Minibinder design against MsrA

The target is peptide methionine sulfoxide reductase MsrA from Psychrobacter cryohalolentis, an enzyme that repairs oxidized methionine.

Target sequence: MQTIILGGGCFWCTESVFLSVKGVQSVISGYMGGDAVSANYEAVCGGNTGHVEVIKVEFDESIVPLEVILDVFFATHDPTTMDRQGNDVGSQYRSVVFYTDETQKPTIDRTINKLRDMGINVVTEVHPAVEFYQAEDTHQDFFNRNPGQAYCNFAIPPKLAKLRKEFSQYMVS

Starting binder, 64 residues: QRKLSKEEKEEIIFELAMKKLDKVADYYYELYKKQGKITASFRRSKAKDRDKVVKKYEKKLKAL

Predicted complex (target, then binder):
Amino acid sequence: MQTIILGGGCFWCTESVFLSVKGVQSVISGYMGGDAVSANYEAVCGGNTGHVEVIKVEFDESIVPLEVILDVFFATHDPTTMDRQGNDVGSQYRSVVFYTDETQKPTIDRTINKLRDMGINVVTEVHPAVEFYQAEDTHQDFFNRNPGQAYCNFAIPPKLAKLRKEFSQYMVS
Amino acid sequence: QRKLSKEEKEEIIFELAMKKLDKVADYYYELYKKQGKITASFRRSKAKDRDKVVKKYEKKLKAL
């Protein structure tokens, strides 16, 4: 069982991707990179807290190895833009890998180097994990009031289609 | 040419919608880079432009 924390844009979009992967045991949306006072929806929306929207992924590495987790991550978001992920603009949407164990770093570096060798200008930040702040329980009320949820429903199906095509052996169902 | 399946038609609609949404985002990303901050006015304007595109393509999906 390993844990890794990933920022790849809107955390509900990223959450949906990893919920579809065999061997993933838990996906929890939250914030990382800022302080406790600002670890909430309203503060993070301003894009000036240091926080990234992230998912905390717990996975059984005997079923889905870390390299595949990272390959899925980089295949399903754009790692080449600063302070942006697709339609989402702001530093909270930046591409980040937060590792929880130093033994993960060689695999992370190898994955990024492979992409760079292919000519992809990867700007993904790599940091040791810090305090993870789980996202608020009131997310359902927030999403029903926020048009951004409708965008995620358009963004998710293409990501899942790509997973079914390129990672079929690791897909649930 | 053969007729497209419902799934193939859906994939085309999602692709077209995402291209339009990327163009909206390009405008707001350039504005963000120039002004260096995200104001409430910025967020409202962006959401309005995005939602117009989303509503258009939701209609196309329902018509399948």
């Amino acid at each position: 069982m390993q844990t890794i924390i990933l920022g790849g844009g809107c955390f509900w979009c990223t959450e949906s991707v990893f919920l579809s992967v065999k061997g993933v045991q838990s996906v929890i949306s939250g914030y990382m990179g800022g302080d406790a006072v600002s670890a909430n929806y309203e503060a993070v929306c301003g894009g000036n807290t240091g926080h990234v929207e992230v998912i905390k992924v717990e996975f059984d590495e005997s079923i889905v190895p870390l390299e595949v987790i990272l390959d899925v991550f980089f295949a399903t978001h754009d790692p080449t833009t600063m302070d942006r992920q697709g339609n989402d603009v702001g530093s909270q949407y930046r591409s980040v890998v937060f590792y929880t164990d130093e033994t993960q770093k060689p695999t992370i570096d190898r994955t990024i180097n492979k992409l760079r060798d292919m000519g992809i200008n990867v700007v993904t930040e790599v940091h040791p994990a810090v305090e993870f702040y789980q996202a608020e329980d009131t997310h359902q009320d927030f999403f029903n009031r926020n048009p951004g949820q409708a965008y995620c429903n358009f963004a998710i199906p293409p990501k899942l289609a790509k997973l079914r095509k390129e990672f079929s052996q690791y897909m649930v169902s | 040419q053969r007729k497209l399946s419902k799934e193939e038609k859906e994939e085309i609609i999602f692709e077209l919608a995402m291209k339009k949404l990327d163009k909206v985002a390009d405008y707001y990303y350039e504005l963000y880079k120039k002004q260096g901050k995200i104001t409430a006015s910025f967020r409202r304007s962006k959401a309005k432009d995005r939602d117009k595109v989303v509503k258009k393509y939701e209609k196309k999906l329902k018509a399948l």

The site spans the target's M82–Q92 loop, the stretch around its G46, and a helical patch bearing its Y151 and F154. The binder meets it with two helices joined by a loop. Structures and binding effects here are a prediction model's presumably reasonable estimates, and none has been measured. Each round mutates the running best and is compared with it. Residues belong to the binder unless marked as the target's.

Round 1 makes F14→Y and D22→N in the first helix. F14 rests on target F154, P157 and P158, while D22 grazes target R84 and G86. It is through this pair that the binder is modified, and its predicted affinity rises, so both carry forward. Y14 keeps the same packing, N22 forms a backbone hydrogen bond with target R84, and E11 gains a salt bridge to target K165. Adding polar links while preserving the ring may explain the gain.

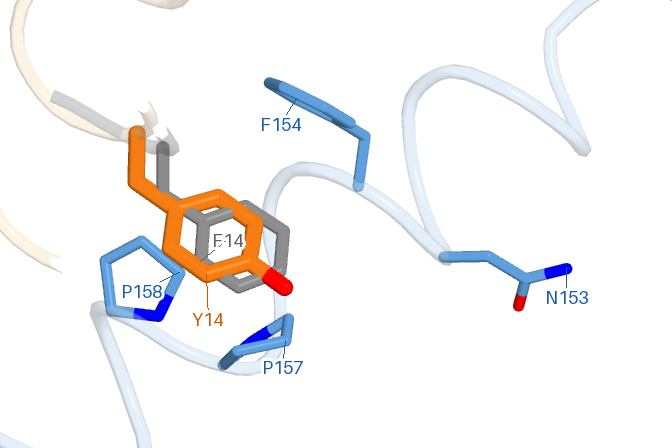
F14→Y beside target N153, F154, P157 and P158, with the old side chain gray, the new one orange and target residues blue. The close-ups each come from a single predicted structure, whose polar contacts are dashed; the discussion ignores those that don't recur across predictions.

Round 2 makes S41→A, K46→F and V54→Y in the second helix. S41 has no lasting contact, K46 hydrogen-bonds to the target N87 backbone and touches target V89, and V54 brushes target A150. These mutations leave predicted binding about as is and are dropped. Y54 covers target A150, Y151 and F154, F46 keeps only target V89, and A41 stays free. New packing may offset lost contacts, including the E11 salt bridge.

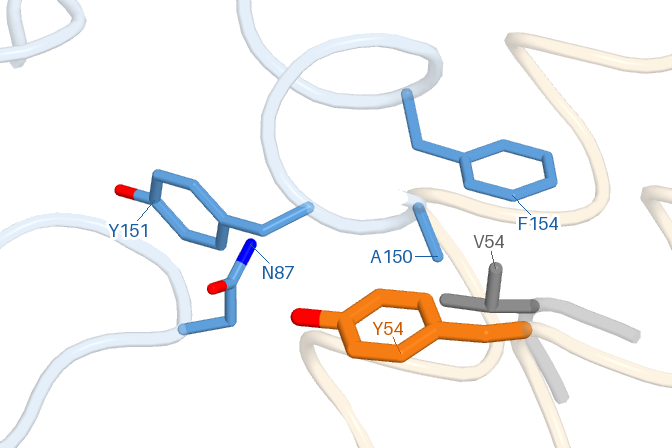
V54→Y beside target N87, A150, Y151 and F154.

Round 3 makes I38→Q in the loop and E58→Q in the second helix, where the old residues touch target G46 and F154 respectively. Under these mutations, predicted affinity holds steady, and the running best stays. Q38 hydrogen-bonds to the target backbone at G46 and V89, and Q58 to that of target A150. Lost packing by Y14 and M18 may cancel the benefit.

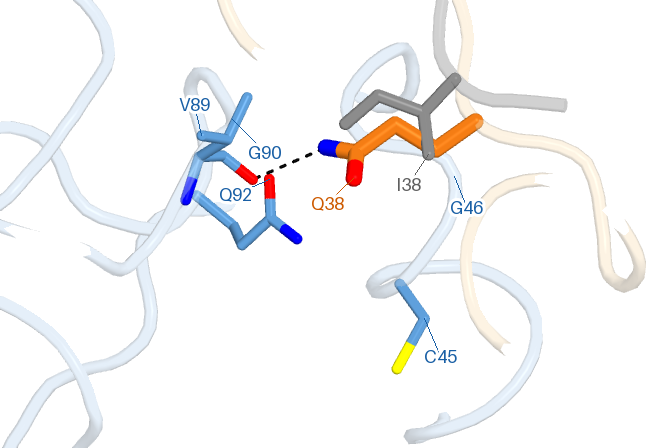
I38→Q beside target C45, G46, V89, G90 and Q92.

Round 4 makes A17→W and A25→Q, replacing first-helix alanines that sit against target F154 and N87 respectively. With the binder so modified, predicted affinity falls sharply, and the pair is dropped. No reliable bound arrangement emerges. One or both positions probably lack room for a larger side chain.

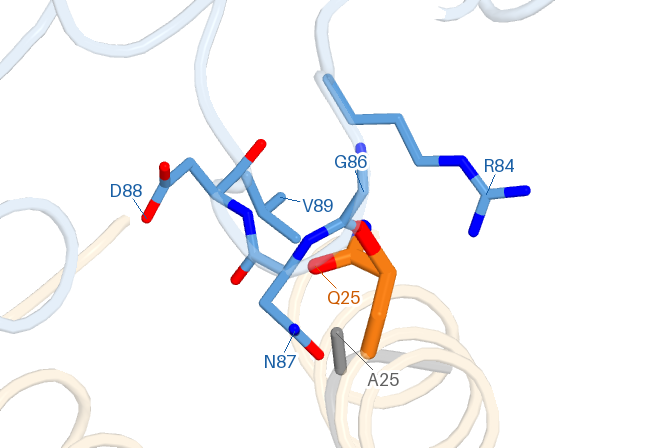
A25→Q beside target R84, G86, N87, D88 and V89.

Round 5 makes M18→V and Y29→V in the first helix. M18 touches target Y151 and A155, while Y29 lies on target M82, R84 and V89 and hydrogen-bonds to the backbone of that methionine. The two valines greatly weaken predicted binding and are discarded. The binder cannot be placed with confidence. Valine lacks tyrosine's reach and hydroxyl and suits helices poorly, any of which could matter.

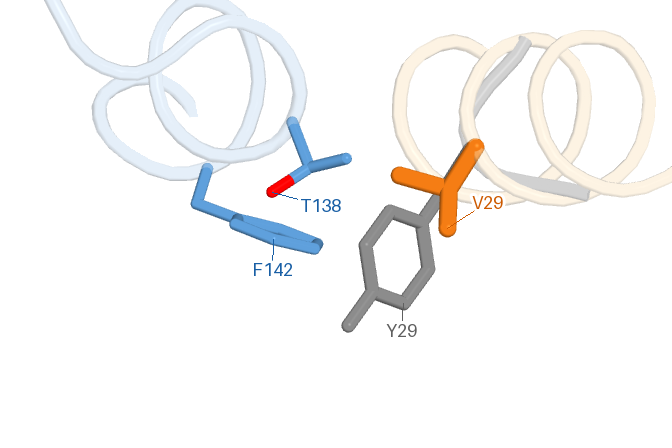
Y29→V with the old binder laid onto the new pose, beside target T138 and F142.

Round 6 makes A17→I and R43→F. A17 meets target F154, and R43, in the second helix, leans on target C45. Under this pair, predicted affinity goes far down, and neither is kept. With the placement uncertain, contacts offer no explanation. Both attempts to enlarge A17 fare badly, suggesting crowding, though neither tests it alone.

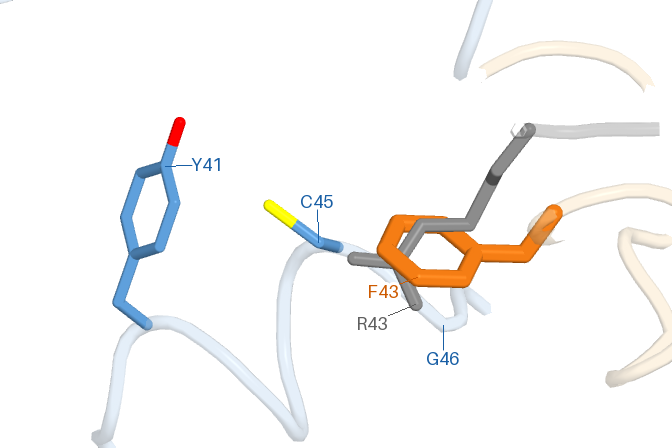
R43→F beside target Y41, C45 and G46.

Round 7 makes D26→E and K46→Y. D26, in the first helix, forms a salt bridge with target R84, and K46 contacts target N87 and V89. Through these mutations, expected affinity falls steeply, and the running best stands. Again there is no dependable model of the complex. Glutamate keeps the charge, but its extra length may misalign the bridge; the tyrosine could also contribute.

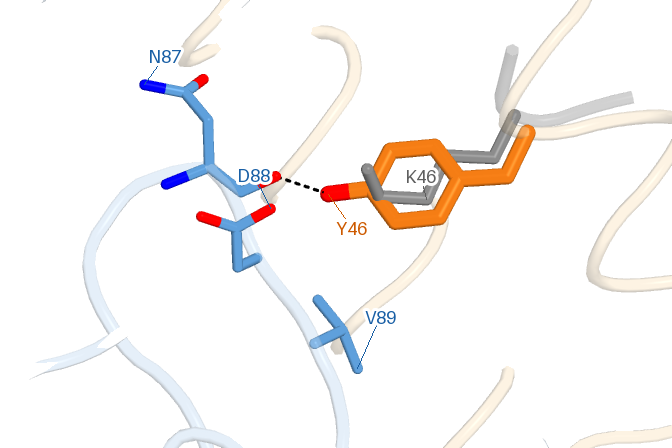
K46→Y beside target N87, D88 and V89.

Round 8 makes M18→N and K37→R. M18 rests on target Y151 and A155, while K37, in the loop, has no regular partner. This pair slightly strengthens predicted binding and is kept. N18 trades the methionine's packing for a hydrogen bond to the target F154 backbone, a plausible source of the small gain, since R37 makes no stable contact in this model.

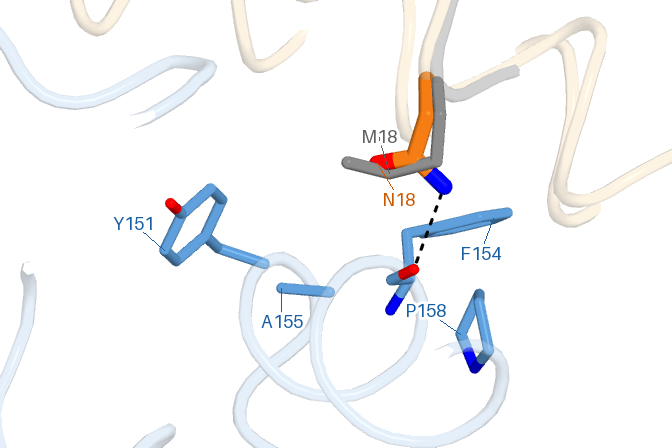
M18→N beside target Y151, F154, A155 and P158.

Round 9 combines I38→Q, V54→Y and E58→Q. I38 now only skims target C45, G46, V89 and G90, V54 touches target A150 and F154, and E58 touches target F154. Under these three, predicted affinity goes up, and all carry forward. Q38 hydrogen-bonds to the target backbone at G46 and V89, Y54 adds packing against target Y151, and Q58 stays on target F154. Nearby, Y32 moves its hydrogen bond from target D83 to the target G47 backbone. Each mutation has appeared in a neutral round, so the benefit seems to depend on the combination or the surrounding sequence.

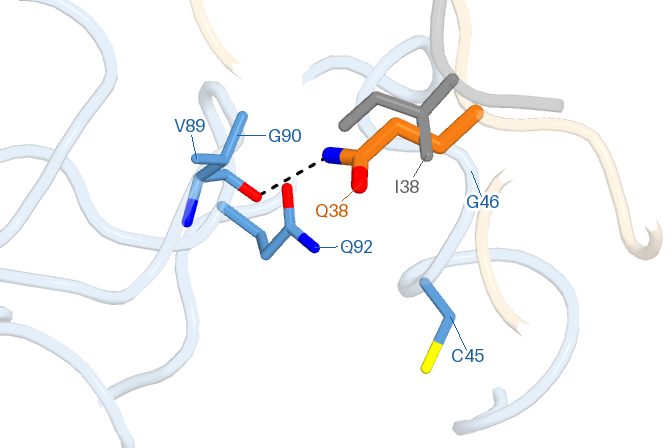
I38→Q beside target C45, G46, V89, G90 and Q92.

Round 10 makes A40→K and K46→F in the second helix. A40 has no persistent contact, and K46 by now only grazes target V89. The binder is modified through this pair, and its predicted affinity rises slightly, so both stay. F46 settles on target V89, and K40 just reaches target E42. The lysine at 46 has already lost its hydrogen bond, so a ring against valine may now be a cheap gain, though charge attraction at 40 could also help.

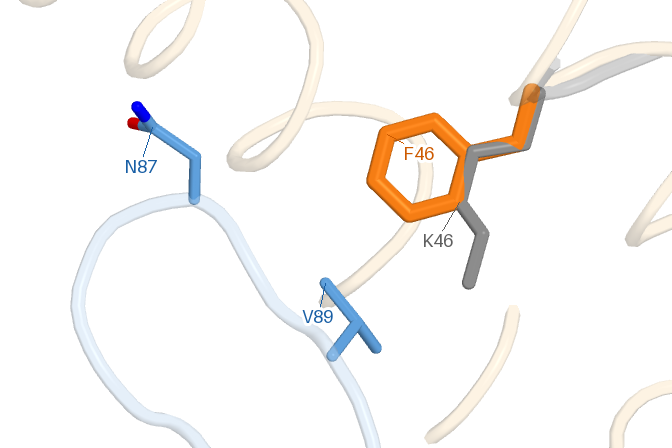
K46→F beside target N87 and V89.

Round 11 makes Q38→L and Y54→M. Q38 bonds to the target backbone at G46 and V89, and Y54 covers target A150, Y151 and F154. These mutations weaken predicted binding and are dropped. M54 touches the same residues, while L38 lies against target G46, V89 and G90 without hydrogen bonds. Losing those bonds is a likely cost, though the missing ring may matter too.

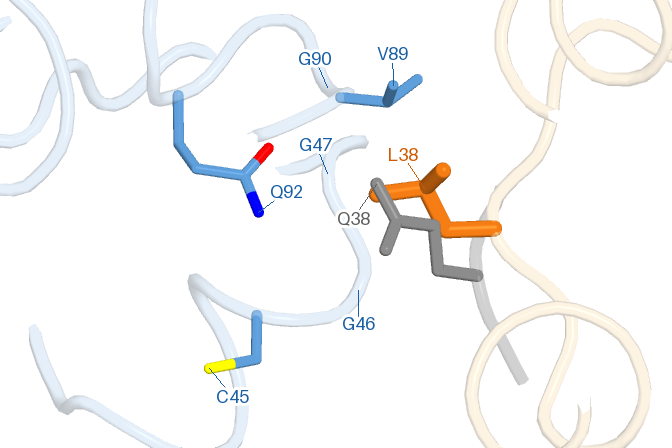
Q38→L beside target C45, G46, G47, V89, G90 and Q92.

Round 12 makes Q38→F and F46→Y. Q38 starts with the same bonds, and F46 rests on target V89. Under this pair, computed affinity goes down, and neither is retained. F38 keeps the backbone bond with target G46 but loses the bond to target V89, which its side chain cannot make. Y46 adds a hydrogen bond to the target N87 backbone, apparently without compensating.

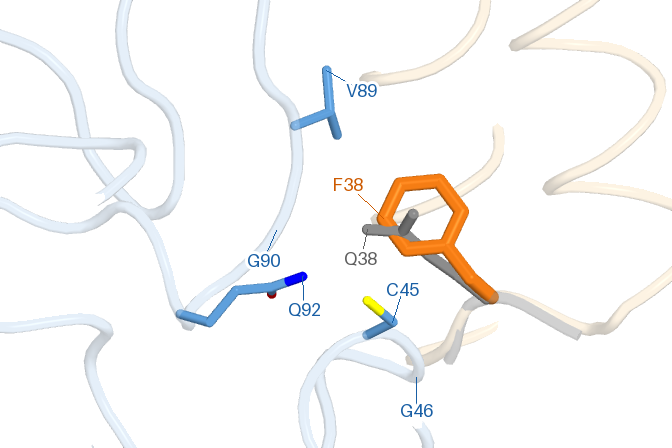
Q38→F beside target C45, G46, V89, G90 and Q92.

Round 13 makes Q38→V and R50→T. Q38 links target G46 and V89, while R50, in the second helix, brushes target N87. With the binder so modified, predicted affinity falls sharply, and the pair is discarded. V38 only skims target C45 and G46, T50 has no lasting contact, and Y14 leaves target P157 and P158. Losing the loop's anchor, the arginine's reach, or both may shift the whole binder.

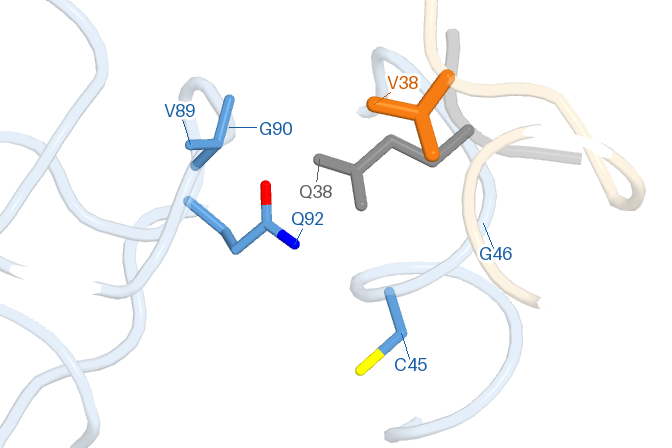
Q38→V beside target C45, G46, V89, G90 and Q92.

Round 14 makes L21→F and D26→Q in the first helix. L21 touches target N87, and D26 pairs with target R84. These mutations greatly weaken predicted binding and are dropped. Q26 offers target R84 only a neutral hydrogen bond, F21 spreads onto target Y151 and F154, and N18 loses its hydrogen bonds. Lost charge pairing and crowding by the ring are both plausible causes.

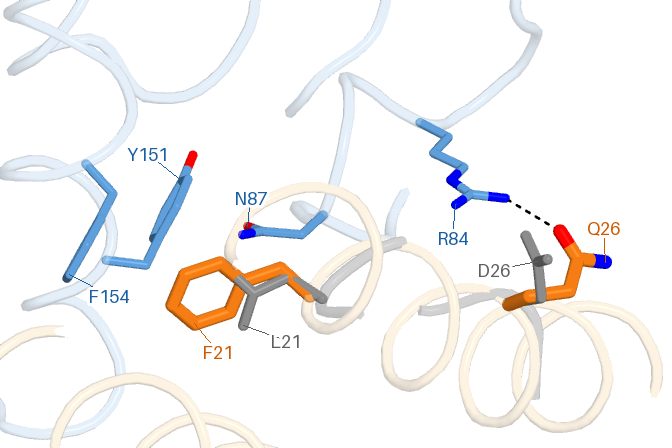
L21→F and D26→Q beside target R84, N87, Y151 and F154.

The overall best comes from round 10. It has a confidently modelled interface and is predicted to bind far better than the start. It carries F14→Y, M18→N, D22→N, K37→R, I38→Q, A40→K, K46→F, V54→Y and E58→Q.

Final sequence: QRKLSKEEKEEIIYELANKKLNKVADYYYELYKKQGRQTKSFRRSFAKDRDKVYKKYQKKLKAL

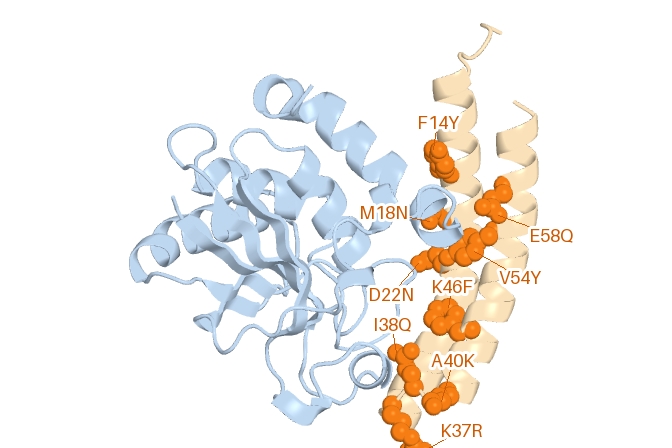
The final complex, with the target pale blue, the binder pale orange and side chains that differ from the start as orange spheres.

The predictions favor a binder that surrounds target F154 with largely aromatic and nonpolar side chains: Y14, A17, Y54, Y57 and L61, joined by Q58. Along the target's M82–Q92 loop, they favor aspartate at 26 facing target R84, hydrogen-bonding tyrosines at 29 and 32, and, more tentatively, phenylalanine at 46. Exposed target backbone appears to suit amides, with asparagine at 18 and especially glutamine at 38. They disfavor larger residues at 17, 21 and 25, valines at 18 and 29, phenylalanine at 43, tyrosine at 46, lengthening or neutralizing D26, and making Q38 hydrophobic. Every round changes several residues together, so each single-position preference remains an inference.